A minibinder against a GIY-YIG nuclease family protein

We began with a 94-residue minibinder that laid its third and fourth helices against the target, a GIY-YIG nuclease family protein from unclassified Lachnospiraceae. All the structures and binding effects here were computed rather than measured, and could be mistaken.

The target sequence: MNLSPNCFVDETIKHPDKVIDKLNKGKLLKGYYLVSYNDALGRLEIISSRMFLQKYFREQTYKVTALLKTQDDAFEYVRCICELSYKKYNEFKAWETIENTVQAEIKAIFDGENE

The starting design: GRRRRPLSPEQQKVLDEFEEELEKAAEESEGLPEEEKEALYEKAILKGAEEAKKFSDPAKRDRLVRRMKTVFLRIVFEPPKLSAKLFGFFLRQS

Here is the predicted structure of the unmutated complex.
């Protein structure tokens, strides 16, 4: 799996590419949560980094949209995407929102909850 | 590290009761048709929204509602079609 160009990454993660490389190699990492868009089901999914110990999970295709350090932050990101989706499209359009929203706008909404 | 601003005890009580009502709705909806599940969740959302409106300070109310939305998404994350519909309902109530 690879980080998308528009992936929302926790600013305290200094080497996100190295984190992804370790997960692809099946190394045990704790304390990371990935948000991925599932095209087939039209939904966002939250995946704990430890799941990639299992070969089954490594073999799936992912559209990774966020890399975060806590489950709570992952749900905060999902809230941001949902709120933006309704603001921009008056309905749930997660992928369109992710593709068409600059990261600074997502971060402003995300940080407003984390003060 | 990043941390959330703590809620007041009065705000936290509303959030805790909202979480409890959503968990109750999730439990009671097991095995029910989707329309009946939706009705149970809507009742919990309406109750929470009414309690949040009792805070006259807009900043306090908005902070509480944002926390309630996150709790809602954690509990009602699956199935995604129902979750999205109910989230839209929640936005209209808050």
């Amino acid at each position: 799996m690879n980080l998308s160009p528009n992936c929302f990454v926790d600013e305290t993660i200094k080497h996100p590419d190295k984190v992804i490389d370790k997960l692809n190699k099946g190394k045990l990492l704790k304390g990371y949560y990935l948000v991925s868009y599932n095209d087939a089901l039209g939904r966002l999914e939250i995946i704990s980094s430890r799941m990639f110990l299992q070969k089954y999970f490594r073999e799936q295709t992912y559209k990774v949209t966020a890399l975060l350090k806590t489950q709570d932050d992952a749900f905060e990101y999902v809230r941001c995407i949902c709120e933006l989706s309704y603001k921009k499209y008056n309905e749930f359009k997660a992928w369109e929102t992710i593709e068409n929203t600059v990261q600074a706008e997502i971060k402003a909404i995300f940080d407003g909850e984390n003060e | 590290g990043r941390r959330r601003r703590p809620l007041s005890p009065e705000q936290q009580k509303v959030l805790d009761e909202f979480e409890e009502e959503l968990e109750k709705a999730a439990e009671e909806s097991e095995g029910l048709p989707e329309e009946e599940k939706e009705a149970l969740y809507e009742k919990a959302i309406l109750k929470g929204a009414e309690e949040a409106k009792k805070f006259s300070d807009p900043a306090k109310r908005d902070r509480l509602v944002r926390r309630m939305k996150t709790v809602f998404l954690r509990i009602v994350f699956e199935p995604p079609k129902l979750s999205a519909k109910l989230f839209g309902f929640f936005l209209r109530q808050s």

From the binder's third helix, Arg66, Lys69, Thr70, Leu73 and Arg74 covered a helical stretch of the target between Phe75 and Glu83. From the fourth, Pro80, Ala84, Phe87 and Leu91 reached target Arg43, Cys82, Glu83, Tyr86 and Phe92. Arg4, in the binder's N-terminal tail, formed salt bridges with target Asp72 and Glu76. Each round of substitutions was compared with the best design so far, which I'll call the baseline.

Round one made R5K in the tail, where the arginine had only grazed target Glu115. If this substitution were made, binding would be expected to stay untouched, so the baseline stood. The lysine rested against target Glu115, and binder Lys69 settled against target Glu83. One long, positive side chain presumably served as well as another.

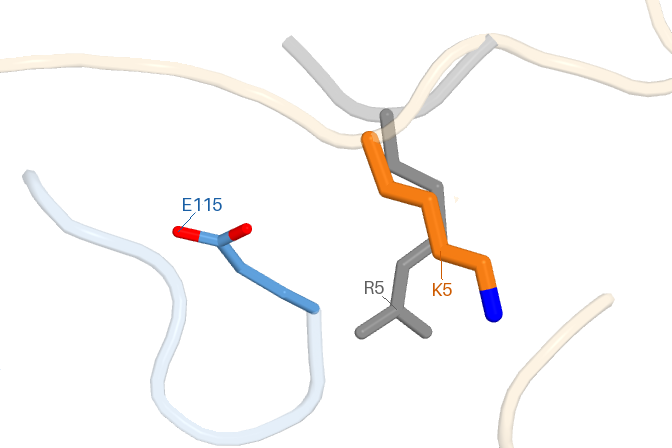
R5K beside target Glu115, with the old side chain in gray, the new one in orange and the target in blue. Throughout, dashed lines are the polar contacts of just the one model drawn; only those that persist from model to model count as bonds in the text.

Round two combined R5K with E28A in the first helix and P79E in the loop before the fourth. Arg5 had brushed target Glu115, while the other two had no lasting partner on the target. After these substitutions, the binder was predicted to bind tighter, and all three were carried forward. None of the new residues held a steady target contact, so the contacts did not explain the gain. R5K had been neutral alone, which pointed toward the other two or the combination.

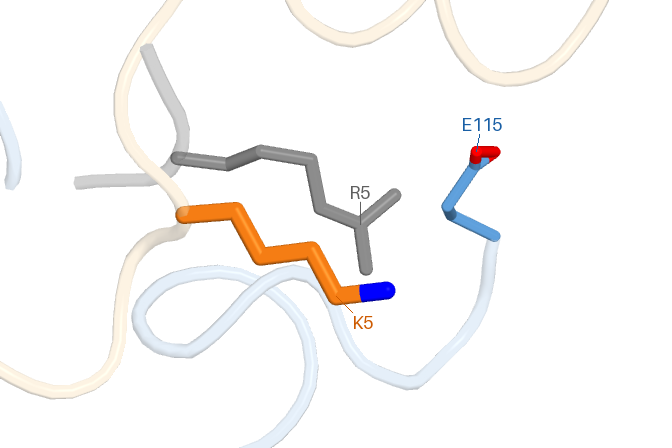
R5K, shown with target Glu115.

Round three tried V76T in the third helix, at a valine without a regular target contact. Predicted affinity increased relative to the baseline, and the threonine was kept. It did not engage the target either. The swap put a hydroxyl in place of a methyl group, but why that helped remained unclear.

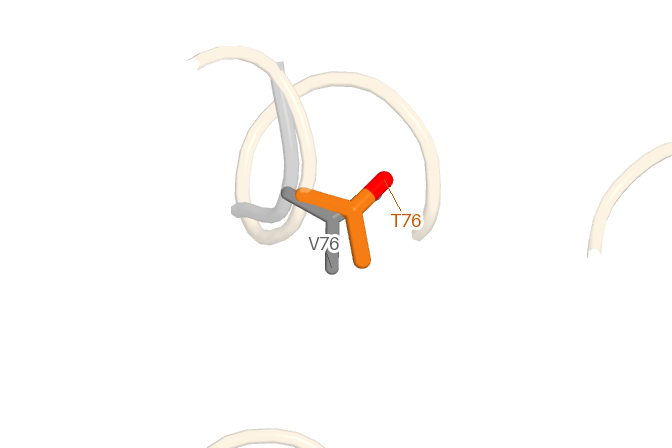
V76T, with no target residue near enough to draw.

Round four made T70E, also in the third helix. The threonine had lain against target Phe75 and Glu76 and hydrogen-bonded to the latter. With T70E present, the binder's hold was expected to loosen, and the substitution was dropped. The glutamate formed a salt bridge with target Arg79, but lost the Phe75 contact and the hydrogen bond, and brought its negative charge close to target Glu76. Those costs probably outweighed the new pairing.

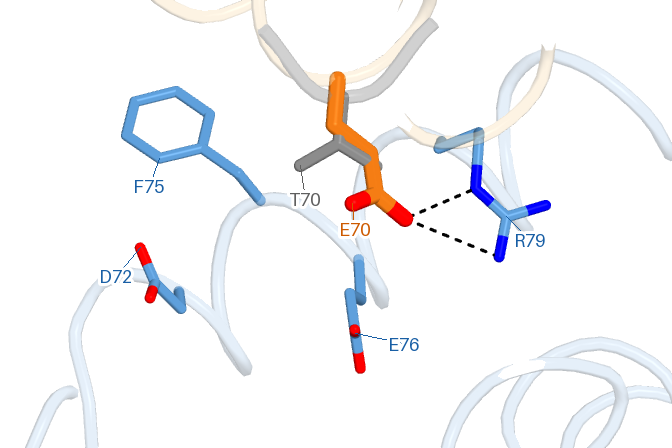
T70E among target Asp72, Phe75, Glu76 and Arg79.

Round five introduced A84P in the fourth helix, where the alanine touched target Phe92 and made a backbone hydrogen bond with target Tyr86. The substitution appeared to have no effect on predicted binding and was not kept. Proline preserved both interactions, which may be why it was tolerated, although binder Phe77 lost contact with target Val78.

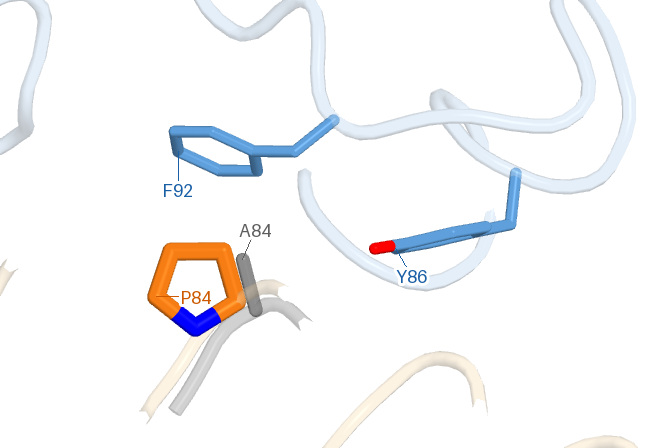
A84P with target Tyr86 and Phe92.

Round six brought together R2H, R66L and F87Q. In the tail, Arg2 had skimmed target Asn114. Binder Arg66 had lain along target Arg79 despite their like charges, and Phe87 had covered target Cys82, Glu83 and Tyr86. If these substitutions were made, predicted binding would be severely compromised, so they were discarded. The binder could no longer be placed reliably on the target, leaving no new contacts to inspect. Disturbing both interface helices at once may have been too much, but no single substitution could be blamed.

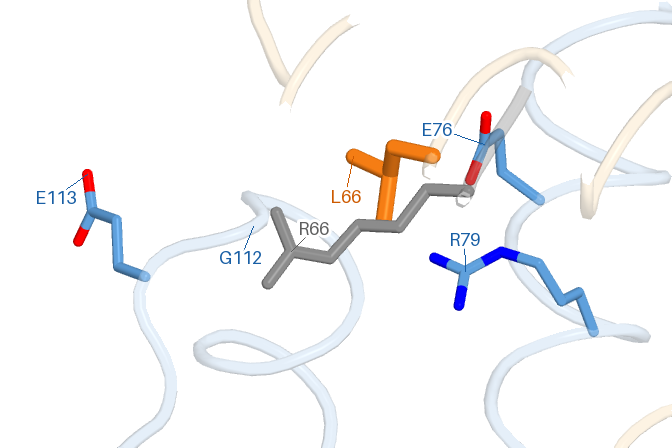
R66L with target Glu76, Arg79, Gly112 and Glu113.

Round seven made R3M, R63K and P80L. Tail residue Arg3 had paired with target Asp10 and leaned on target Phe110. Arg63, in the third helix, had grazed target Glu113, and Pro80, opening the fourth, had rested on target Arg43. After these substitutions, the binder was predicted to bind more loosely, and the baseline stood. Met3 merely brushed target Asn114, Lys63 skimmed target Glu113 and Glu115, and Leu80 reached target Phe92 as well as Arg43. Binder Arg2 gained a salt bridge to target Asp111. Losing the proline's rigidity was one possible cause, though it was not tested alone.

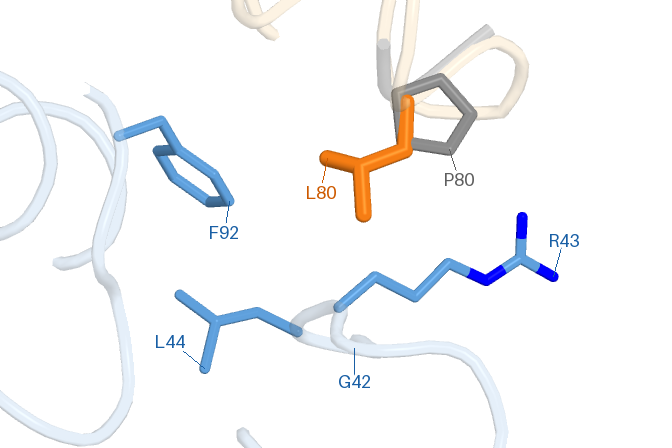
P80L with target Gly42, Arg43, Leu44 and Phe92.

Round eight tried L64R, at a third-helix leucine with no steady target contact. Computed affinity decreased against the baseline, so the leucine stayed. The arginine found no partner on the target either. Perhaps a charge there disturbed the binder's own packing, but the interface contacts offered no explanation.

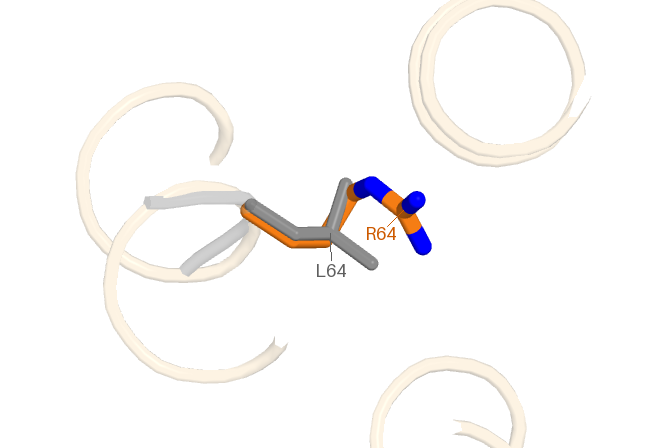
L64R, with no target residue within drawing range.

Round nine made A59D, earlier in the same helix, where the alanine had no lasting hold on the target. With the aspartate present, the binder's grip was predicted to hold, and the baseline was unchanged. The new side chain also formed no steady contact, which probably left its charge with little to do.

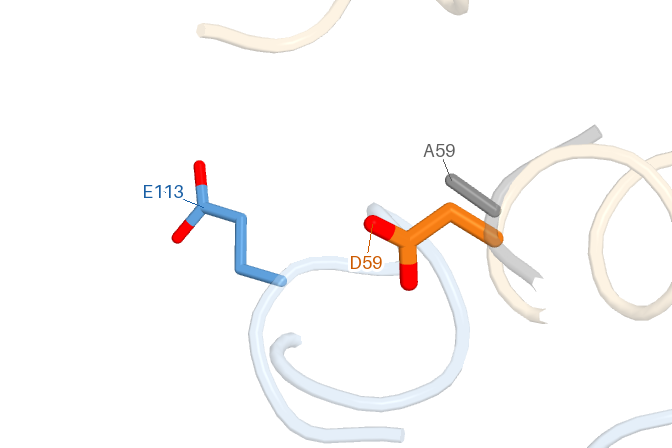
A59D and target Glu113.

Round ten returned to the tail with R2M, replacing the arginine that lightly touched target Asn114. This appeared to leave modelled binding unaffected, and it was not adopted. Methionine made no persistent contact, suggesting that the light touch had been worth little.

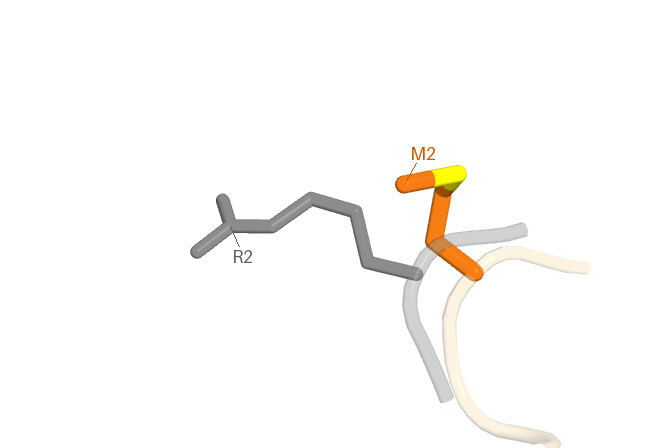
R2M, with no target residue close enough to show.

Round eleven combined R4Q, D62Q and F87Y. In this baseline, Arg4 paired with target Asp73 and lay against Glu76, Asp62 in the third helix had no regular partner, and Phe87 sat on target Cys82, Glu83 and Tyr86. If all three were made, computed binding would be about the same, and none was retained. Gln4 let go of the target, while Gln62 just reached target Glu113. Tyr87 kept the ring's contacts and added a hydrogen bond to target Glu83, and binder Arg66 gained a salt bridge with target Glu76. Gains and losses may have cancelled.

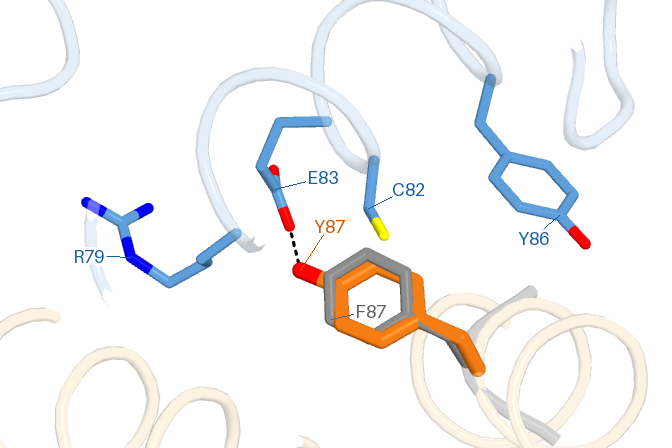
F87Y with target Arg79, Cys82, Glu83 and Tyr86.

Round twelve made R3Q, R4K and R63G. Arg3 had engaged target Asp10 and Phe110, Arg4 target Asp73 and Glu76, and Arg63, faintly, target Glu113. After these substitutions, the binder was expected to bind as before, so the baseline remained. Gln3 and Gly63 had no stable target contacts, whereas Lys4 formed salt bridges with target Asp72 and Glu76. The contacts of binder Arg3 and Arg63 thus seemed dispensable, at least in this combination.

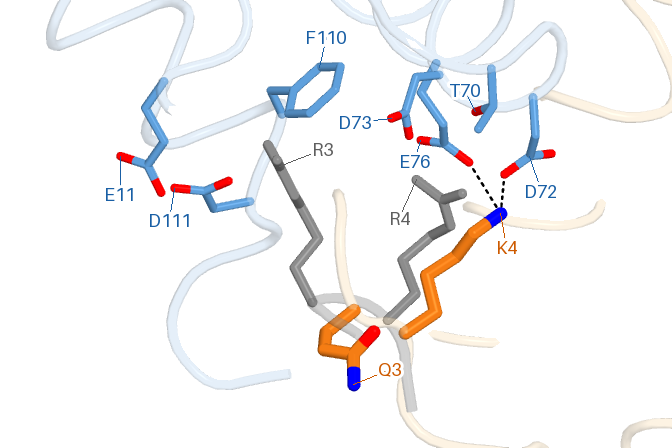
R4K and R3Q near target residues including Asp72, Asp73, Glu76 and Phe110.

Round thirteen placed R63Y, R66K and F77L along the third helix. Arg63 had grazed target Glu113, Arg66 had lain against target Arg79, and Phe77 had nestled among target Glu45, Ile46, Phe75 and Val78. Predicted affinity fell sharply from the baseline, and the set was rejected. Tyr63 had no steady partner, Lys66 still lay against target Arg79, and Leu77 retained only target Val78. The likeliest reading was that leucine could not span the target's strand and helix as the aromatic ring had, although the other substitutions may have contributed.

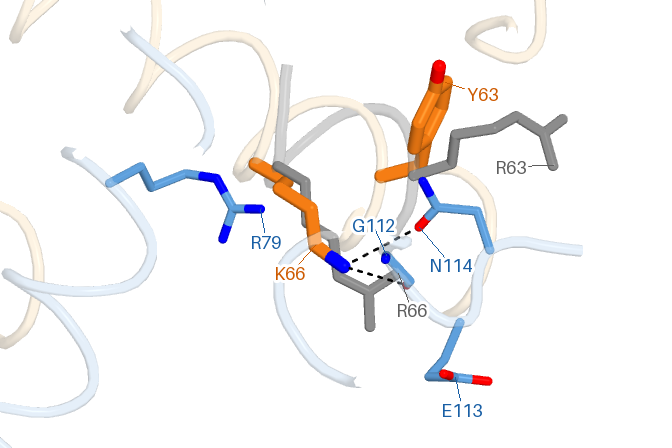
R66K and R63Y with target Arg79, Gly112, Glu113 and Asn114.

Round fourteen tried A84S, at the alanine that touched target Phe92 and shared a backbone hydrogen bond with target Tyr86. With serine present, the binder's hold was expected to stay about the same, and alanine remained. Serine kept the contact with target Phe92 but lost the hydrogen bond, so that bond was apparently not essential.

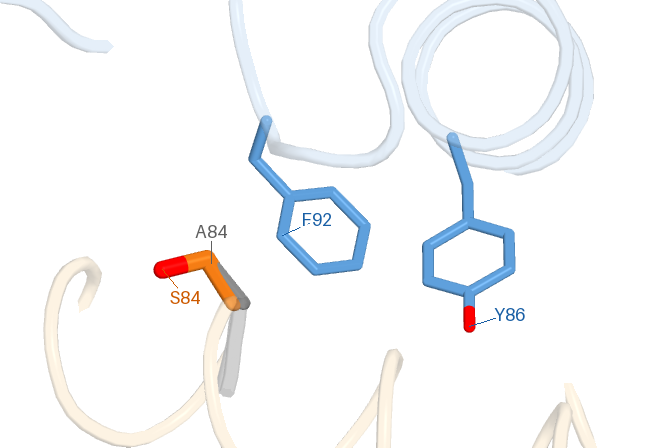
A84S with target Tyr86 and Phe92.

Round fifteen made S83M next door, where the serine had no consistent target contact. The substitution appeared to improve predicted binding and joined the baseline. Methionine reached target Phe92, and binder Phe77 picked up target Leu44. A longer, nonpolar side chain plausibly covered aromatic surface that serine could not reach.

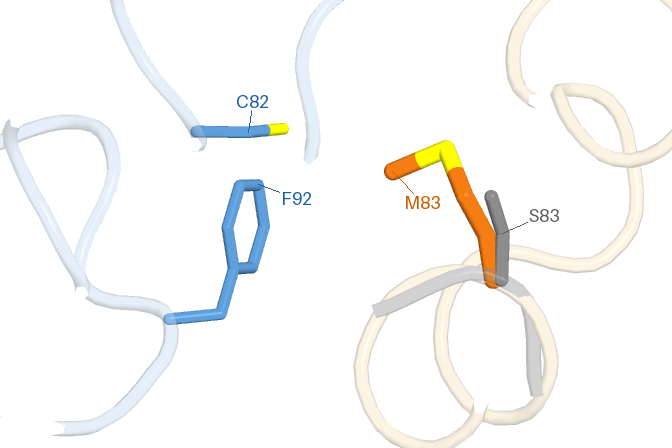
S83M with target Cys82 and Phe92.

Round sixteen combined V65A, K69L and F87A. In the third helix, Val65 had no steady target contact, while Lys69 lay against target Arg79 and formed a salt bridge with target Glu83. Phe87 still covered target Cys82, Glu83 and Tyr86. If these substitutions were made, binding would be expected to improve, and all three were kept. Leu69 pressed against target Arg79 and Glu83, whereas Ala87 only skimmed target Cys82 and Tyr86. Elsewhere in the binder, Thr70 gained a hydrogen bond to target Arg79, Leu73 reached target Cys82, and Phe77 made a backbone hydrogen bond with target Arg43. Removing bulk may have let the third helix settle closer, but the credit belonged to the set.

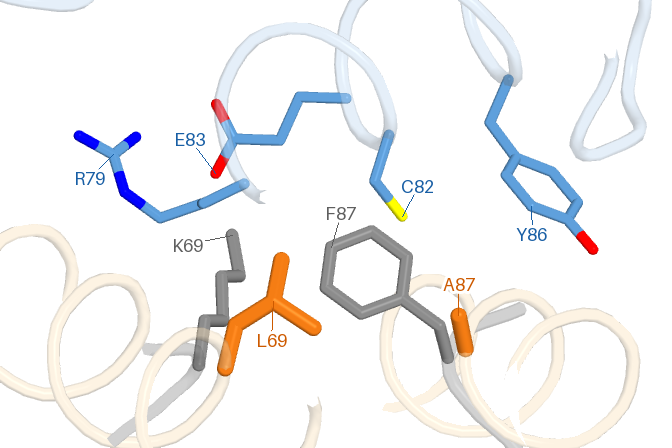
F87A and K69L with target Arg79, Cys82, Glu83 and Tyr86.

That design was the best overall. It carried R5K, E28A, V65A, K69L, V76T, P79E, S83M and F87A, had a confidently modelled interface, and was predicted to bind far better than the start.

The final design: GRRRKPLSPEQQKVLDEFEEELEKAAEASEGLPEEEKEALYEKAILKGAEEAKKFSDPAKRDRLARRMLTVFLRITFEEPKLMAKLAGFFLRQS

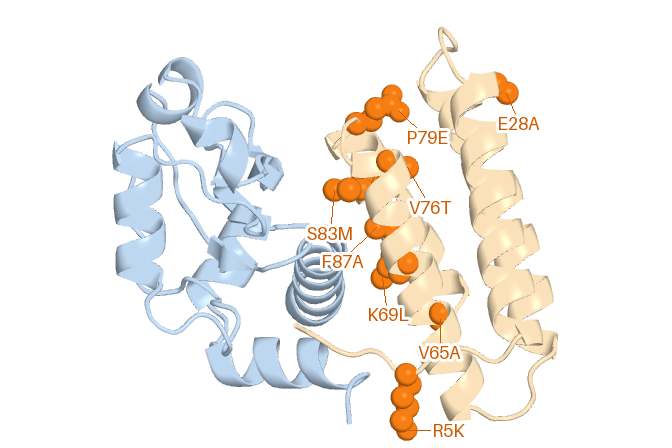
The whole final complex, with the target in pale blue, the binder in pale orange and side chains that differ from the start as orange spheres.

So what did this target want? The predictions favored a largely nonpolar face on the binder's third helix, with Leu69 and Leu73 against the target's helix, and aromatic Phe77 spanning from target Phe75 and Val78 to the strand at Leu44 to Ile46. Binder position 70 suited a small, uncharged hydrogen-bonding threonine. On the fourth helix, they favored methionine at 83 against target Phe92, tolerated alanine, serine or proline at 84, and did not require a ring at 87 alongside Ala65 and Leu69.

Around that core, binder Arg2, Arg4, Arg66 and Arg67 met acidic target residues, and Glu78 paired with target Arg43, though individual tail arginines seemed replaceable. The predictions argued against a negative charge at binder position 70 and an arginine at 64. Less certainly, since these residues changed only in combinations, they also argued against replacing the binder's Arg66, Phe77 or Pro80.